Substitutions in a nanobody designed against adrenodoxin-like protein

Target, adrenodoxin-like protein: MPSVTFILPDGSKKSYEAAEGETLLNLAHRNDPDLLEGACEGSLACSTCHVIVDPKFYDAVEMYNPISDEENDMLDLAFGLTETSRLGCQIKITKDIDGLCLTIPRGTRNISLDKQGND

Starting nanobody (both chains are numbered sequentially): DVQLVESGGGLVQPGGSLRLSCAASGDASSFRPMGWYRQAPGKQRELVATISFRRRTKYADSVKGRFTISRDNAKNTVYLQMNSLRPEDTAVYYCNAGVLTSSGYLEDYWGQGTLVTVSS

Predicted complex (target, then binder):
């Protein structure tokens, strides 16, 4: 089972075992729904599953999950965008990226879709 | 507030090269897509090239292989290297940028334009 580590905005870490071929968004949702919002549920209509890929893994993630023009256009709308940013709904977790480490940026939520309004 | 300042235009012979620059004022992290458009006399403004913050590029078919767009996010500057210039490349070239607002929208900004003339 490929492992994935999320670094949260407060610096804490959460690690989970992924099913082969599972998206990062689905992994987050089934283990801790507060990790990633994913308001558009992978439809590339929002940027609320924005993650920052650890540079150590970036080339491997890109090789096995090439970024599309549609994802890239949506990333330009993401707050906290970096050179290694991706949308978690577009990353399928396989053994080829086992041990993947990524950071959840601050302020990634889509305010219009956040019913709590507090975060 | 936001300003885009183009430079590098001029007169060049066919087959020559020019490098256009567009310096953007303000916080570089807010400038997302940047690009170049051109408008020849009597024609509509057309896209030449765009580049995203993560440096993904798109080109008009008429310039592919001859023009290269690049950006320096630290300097908040976009460049257009124009090689193998042809008379039909003669136009006013405009810098364009989308600036991300706090509301999550891209707000379009345009430069004043720089003239490129390709003739013998």

All structures and binding outcomes are computed predictions, untested by experiment.

1. Arg56→Pro + Leu100→Tyr. This mutant is predicted to bind far more weakly than the parent, here the starting nanobody. No reliable complex emerges. In the parent, CDR2 Arg56 forms a salt bridge with target Asp69 and a hydrogen bond to the Ile67 backbone, both impossible for proline. CDR3 Leu100 rests on target Leu77 and Phe79, where tyrosine may fit poorly.

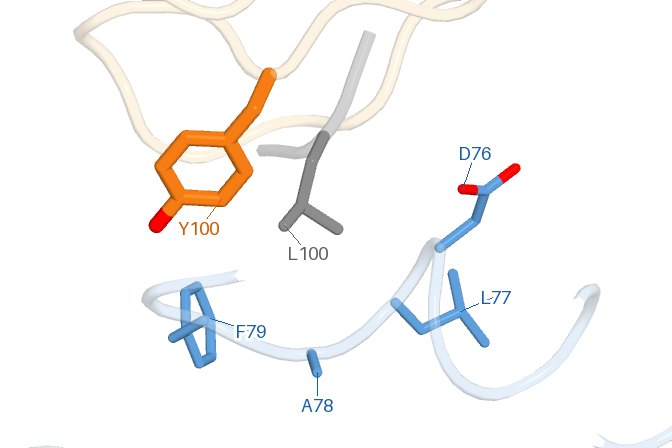
Leu100→Tyr is overlaid on the parent's pose near target Leu77 and Phe79, with the old side chain gray, the new one orange and target residues blue. Dashes in these pictures mark polar contacts in a single prediction; the text follows the consensus of the predictions, so the two can differ.

2. Arg32→Asn + Arg55→Tyr. The predicted effect on binding is strongly detrimental, and the pose becomes uncertain. CDR1 Arg32 ordinarily hydrogen-bonds to the backbone of target Asp76 and Ala78 and lies against Leu81, while CDR2 Arg55 pairs with target Glu83. Asparagine probably lacks the reach, and two positive charges disappear opposite an acidic surface.

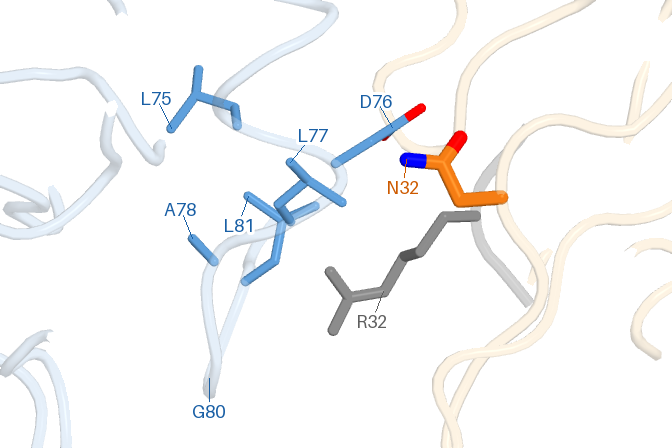
Arg32→Asn is overlaid on the parent's pose near target Asp76, Ala78 and Leu81.

3. Arg32→Ser + Ser52→Arg. Predicted binding goes down, with no dependable placement of the nanobody. Serine is probably too short to replace the backbone hydrogen bonds of Arg32. In CDR2, arginine may crowd the spot where the small Ser52 hydrogen-bonds to target Asn72.

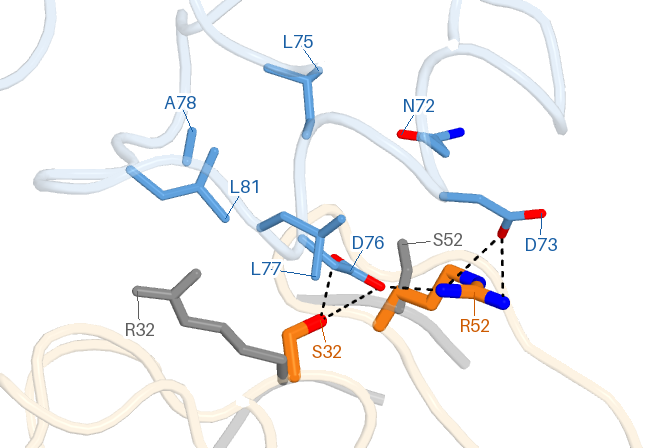
Arg32→Ser + Ser52→Arg are shown with target Asn72, Asp76 and Ala78.

4. With Phe53→Ser + Arg56→Phe, the modelled complex seems more loosely bound. Its geometry is unresolved, but serine removes the CDR2 ring that covers target Leu81 and Thr82, and phenylalanine cannot pair with target Asp69 as Arg56 does. Either loss could be responsible.

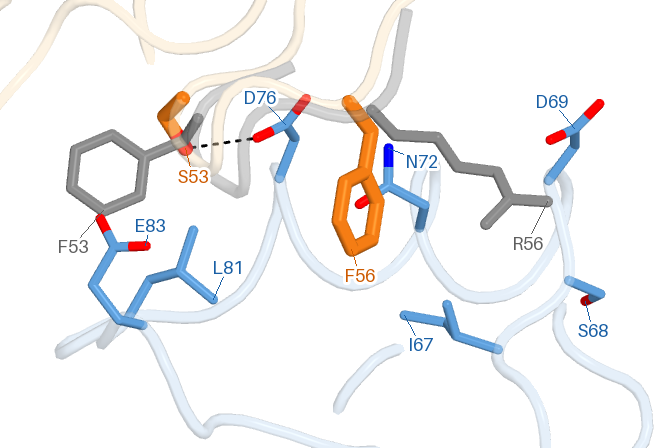
Phe53→Ser + Arg56→Phe are shown with target Ile67, Asp69 and Leu81.

5. With Arg32→Asn + Thr101→Leu, the nanobody is expected to grip the target less well. It again lacks a credible pose. CDR3 Thr101 only grazes target Phe79, so the loss of Arg32 and its hydrogen bonds is the likelier cause. The starting nanobody remains the parent.

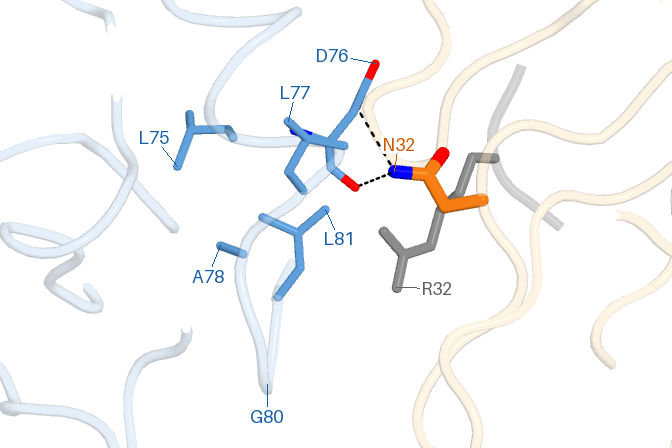
Arg32→Asn is shown with target Asp76, Ala78 and Leu81.

6. Arg54→Val + Thr101→Leu. This mutant is predicted to bind more strongly and becomes the parent. CDR2 Arg54 hydrogen-bonds to target Tyr58 and the backbone of Glu83 and Ser85, whereas valine simply packs against Glu83. Leu101, like threonine, hardly meets target Phe79. Binder Arg56 gains contact with target Ser68 and binder Lys58 a salt bridge to Asp69, although Phe53 loses its backbone hydrogen bond to target Asp76. A compact nonpolar residue may seat CDR2 better, but neither substitution is tested alone.

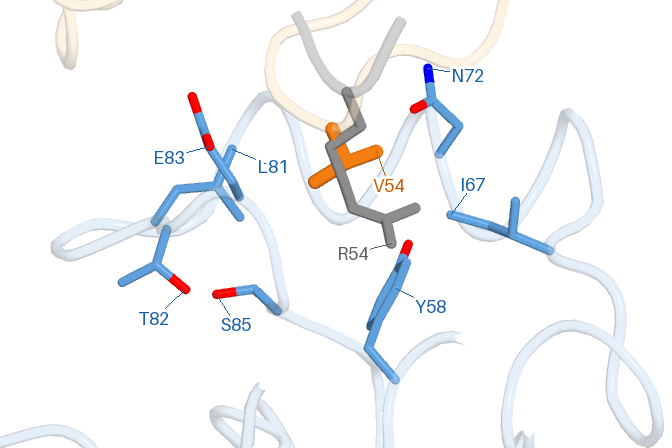
Arg54→Val is shown with target Tyr58, Glu83 and Ser85.

7. The predicted effect of Phe53→Trp + Arg55→Lys on binding is strongly detrimental. No convincing pose is found. Tryptophan enlarges a ring that sits against target Leu81, Thr82 and Glu83. Lysine keeps the charge of Arg55, but its shorter reach and single amino group may support the Glu83 salt bridge less well.

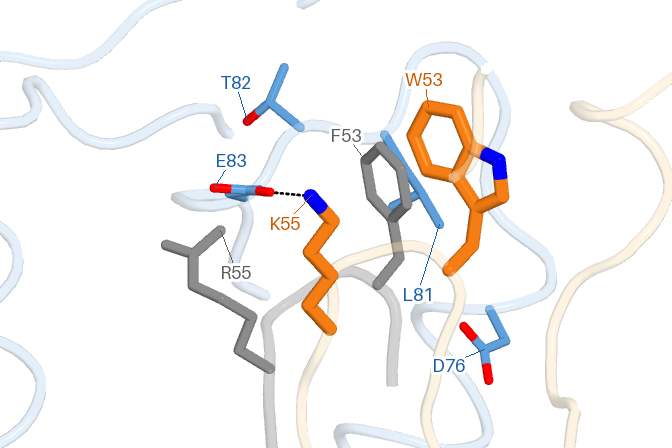
Phe53→Trp + Arg55→Lys are shown with target Leu81, Thr82 and Glu83.

8. Val54→Asn + Leu101→Tyr. Predicted binding goes down sharply, leaving the orientation in doubt. Asparagine puts a polar amide where valine packs against target Glu83, perhaps without a hydrogen-bond partner. Tyrosine adds bulk at a position only lightly touching target Phe79.

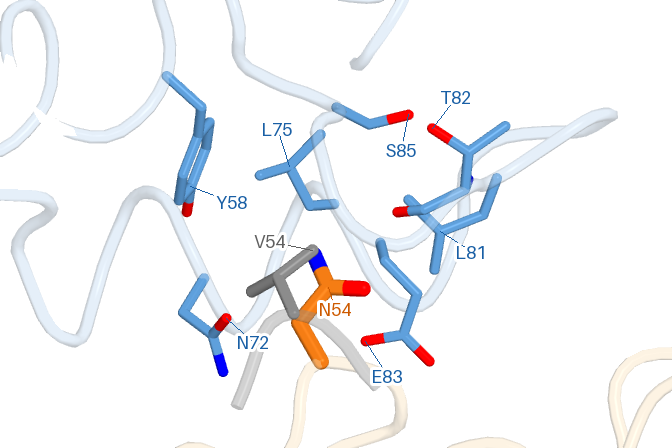
Val54→Asn is shown with target Asn72, Leu75 and Glu83.

9. With Arg32→Leu + Ser52→Glu, the modelled complex seems much more loosely bound. It has no well-defined arrangement. The leucine side chain cannot reproduce this parent's hydrogen bonds from Arg32 to the backbone of target Leu75, Asp76 and Ala78. Glutamate replaces the hydroxyl that bonds to target Asn72 and may be repelled by nearby Asp73 and Asp76.

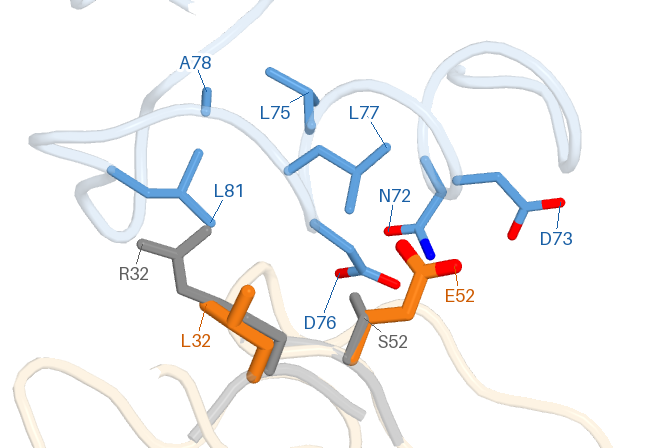
Arg32→Leu + Ser52→Glu are overlaid on the parent's pose near target Asn72, Asp73 and Asp76.

10. With Pro33→Ile + Arg55→Gly, the nanobody is expected to grip the target far less well. Its position cannot be trusted. Glycine removes the salt bridge to target Glu83 outright. Pro33 only brushes target Asp76, but its rigid ring may help shape CDR1 beside Arg32.

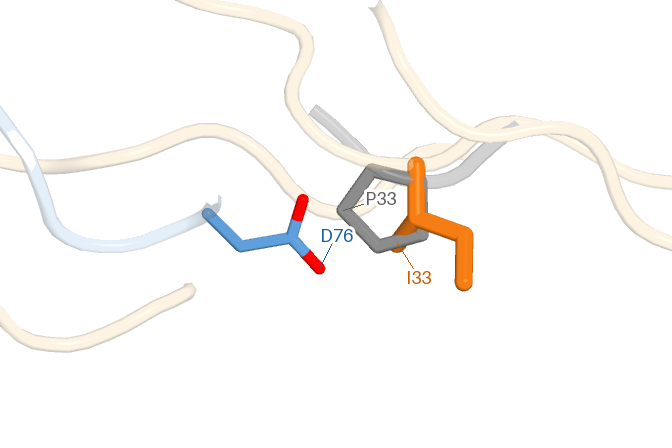
Pro33→Ile is overlaid on the parent's pose near target Asp76.

11. Phe53→Trp + Ser103→Glu. This mutant is predicted to bind more weakly than the parent. Trp53 keeps contact with target Leu81 and makes a backbone hydrogen bond to Asp76, but no longer packs on Thr82 or Glu83. In CDR3, Glu103 reaches target Ser47 and Phe79, where serine had no lasting contact, and Gly104 forms a backbone hydrogen bond with target Leu77. Binder Lys58 switches from target Asp69 to Asp73, and framework Asn73 loses its hydrogen bond to target Glu83. The weaker hold around Glu83 may outweigh the gains.

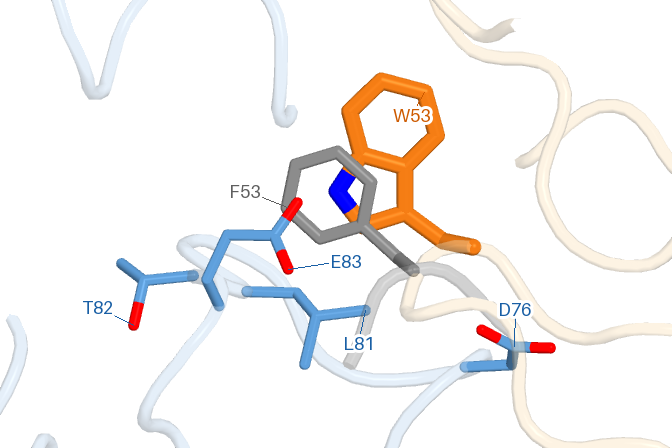
Phe53→Trp is shown with target Asp76, Leu81, Thr82 and Glu83.

12. The predicted effect of Ser52→Gly + Leu100→Ile on binding is strongly detrimental. The docking is unreliable. Glycine lacks the hydroxyl that bonds to target Asn72 and may loosen CDR2. Isoleucine remains hydrophobic but branches closer to the backbone, which could spoil the fit against target Leu77 and Phe79.

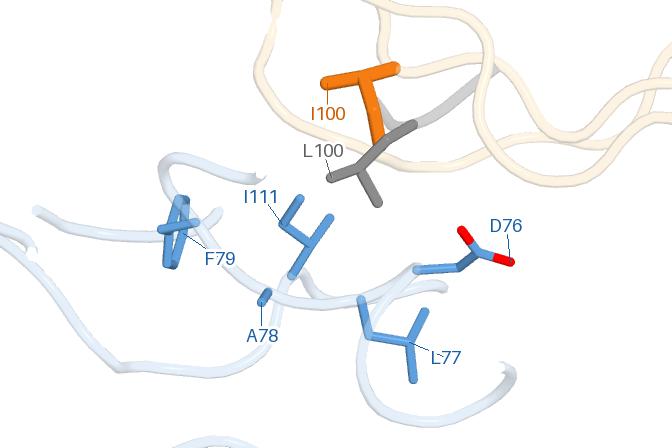
Leu100→Ile is shown with target Leu77 and Phe79.

13. Ser52→Thr + Val54→Leu. Predicted binding goes up, and this mutant becomes the parent. Thr52 preserves the hydrogen bond to target Asn72 and adds packing against Asp76. Leu54 still touches target Glu83, now reaches Leu75, and makes a backbone hydrogen bond to Asn72. Binder Phe53 regains its bond to target Asp76, while Arg56 leaves target Ile67 and Ser68 and gains a salt bridge to Asp73. Together, the slightly larger side chains appear to fit CDR2 more closely to the target helix.

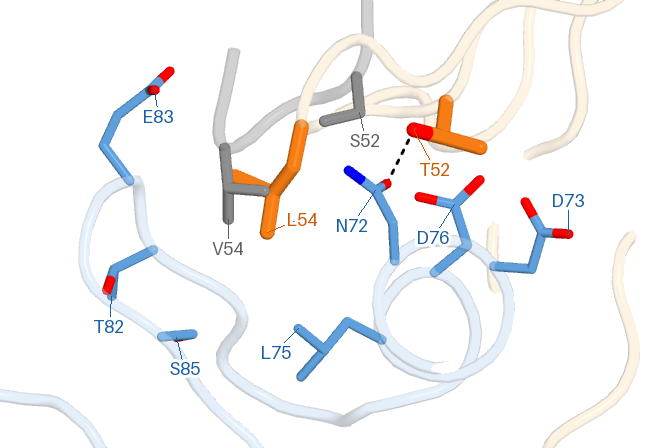
Ser52→Thr + Val54→Leu are shown with target Asn72, Leu75, Asp76 and Glu83.

14. With Leu54→Arg + Asp108→Glu, the modelled complex seems much more loosely bound. No pose is assigned with confidence. CDR3 Asp108 has no persistent target contact, so suspicion falls on replacing the leucine that packs against target Leu75 and Glu83. The starting nanobody accommodates Arg54, however, so its cost may depend on the surrounding residues.

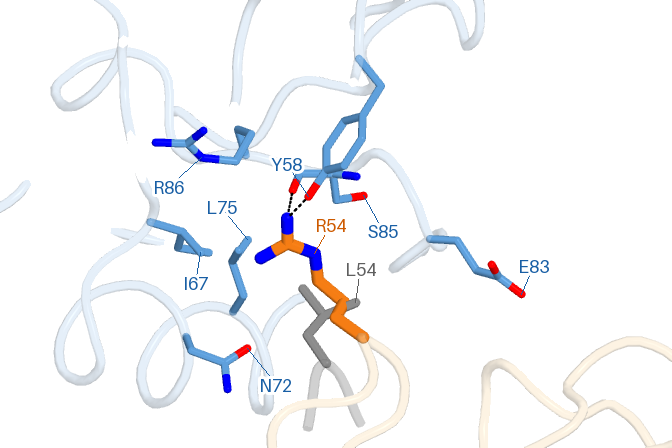
Leu54→Arg is shown with target Tyr58, Leu75 and Glu83.

15. With Ser30→Asn + Tyr105→Asp, the nanobody is expected to grip the target better. This mutant becomes the parent. Neither position 30 in CDR1 nor position 105 in CDR3 steadily touches the target, before or after substitution, so the contacts do not explain the gain.

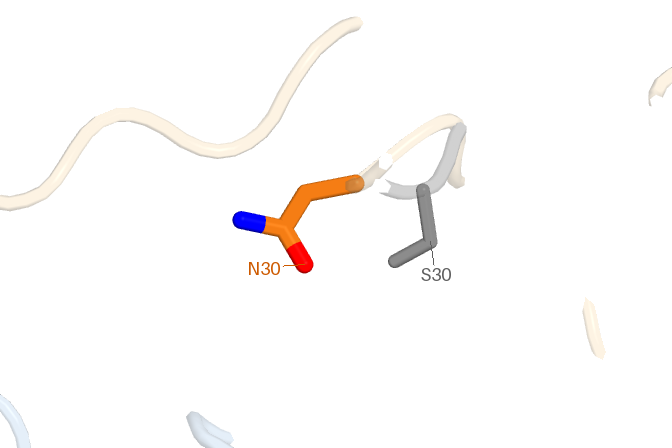
Ser30→Asn is shown with the previous nanobody overlaid on the new pose and no target residue close enough to draw.

16. Thr52→Tyr + Arg55→Lys. This mutant is predicted to bind far more weakly than the parent. Its binding mode is uncertain. Tyrosine is probably too large for the place threonine occupies against target Asn72 and Asp76, and lysine again replaces the arginine paired with target Glu83.

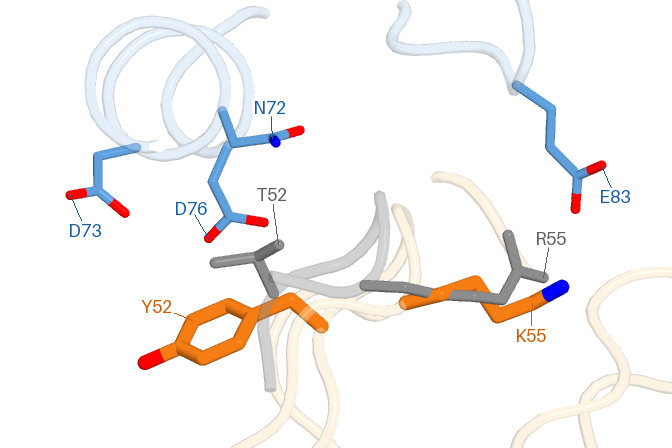
Thr52→Tyr + Arg55→Lys are shown with target Asn72, Asp76 and Glu83.

17. The predicted effect of Pro33→Leu + Leu101→Lys on binding is strongly detrimental. Leu33 loses proline's faint contact with target Asp76, and Lys101 remains at the fringe of target Phe79. Although binder Phe53 gains contact with target Glu83, both Leu100 and Leu106 come away from target Leu77. Disruption of this hydrophobic CDR3 contact plausibly explains the decline.

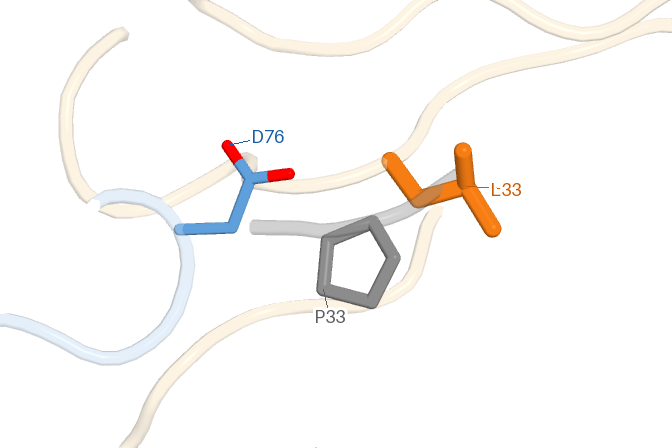
Pro33→Leu is shown with target Asp76.

The best design is mutant 15, which carries Ser30→Asn + Ser52→Thr + Arg54→Leu + Thr101→Leu + Tyr105→Asp. It has a confidently modelled interface and is predicted to bind far more strongly than the starting nanobody.

Final nanobody: DVQLVESGGGLVQPGGSLRLSCAASGDASNFRPMGWYRQAPGKQRELVATITFLRRTKYADSVKGRFTISRDNAKNTVYLQMNSLRPEDTAVYYCNAGVLLSSGDLEDYWGQGTLVTVSS

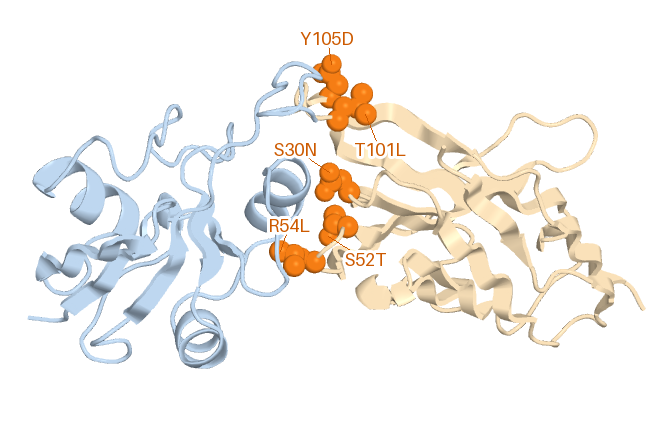
The final complex is shown with the target pale blue, the nanobody pale orange and the side chains that differ from the start as orange spheres.

The predictions favor a binder that meets this target's acidic helix and adjoining loop with arginines and closely fitted nonpolar groups. Binder Arg32 hydrogen-bonds to the backbone of target Asp76 and Ala78, Arg55 pairs with Glu83, and Arg56 pairs with Asp69 and Asp73. Framework Asn73 also bonds to target Glu83. Binder position 52 suits a small hydroxyl side chain directed at target Asn72, with threonine in the best design. Position 53 suits phenylalanine over target Leu81 and Thr82, and position 54 an aliphatic residue, here leucine against target Leu75 and Glu83. Binder Leu100 and Leu106 cover target Leu77, with Leu100 also meeting Phe79.

Because every mutant changes two residues, individual preferences remain inferences. The predictions argue against replacing any of the three arginines, even with lysine at 55, and against glycine, charge or bulk at 52. They also disfavor serine or tryptophan at 53, asparagine or arginine at 54, and replacement of Pro33 or Leu100.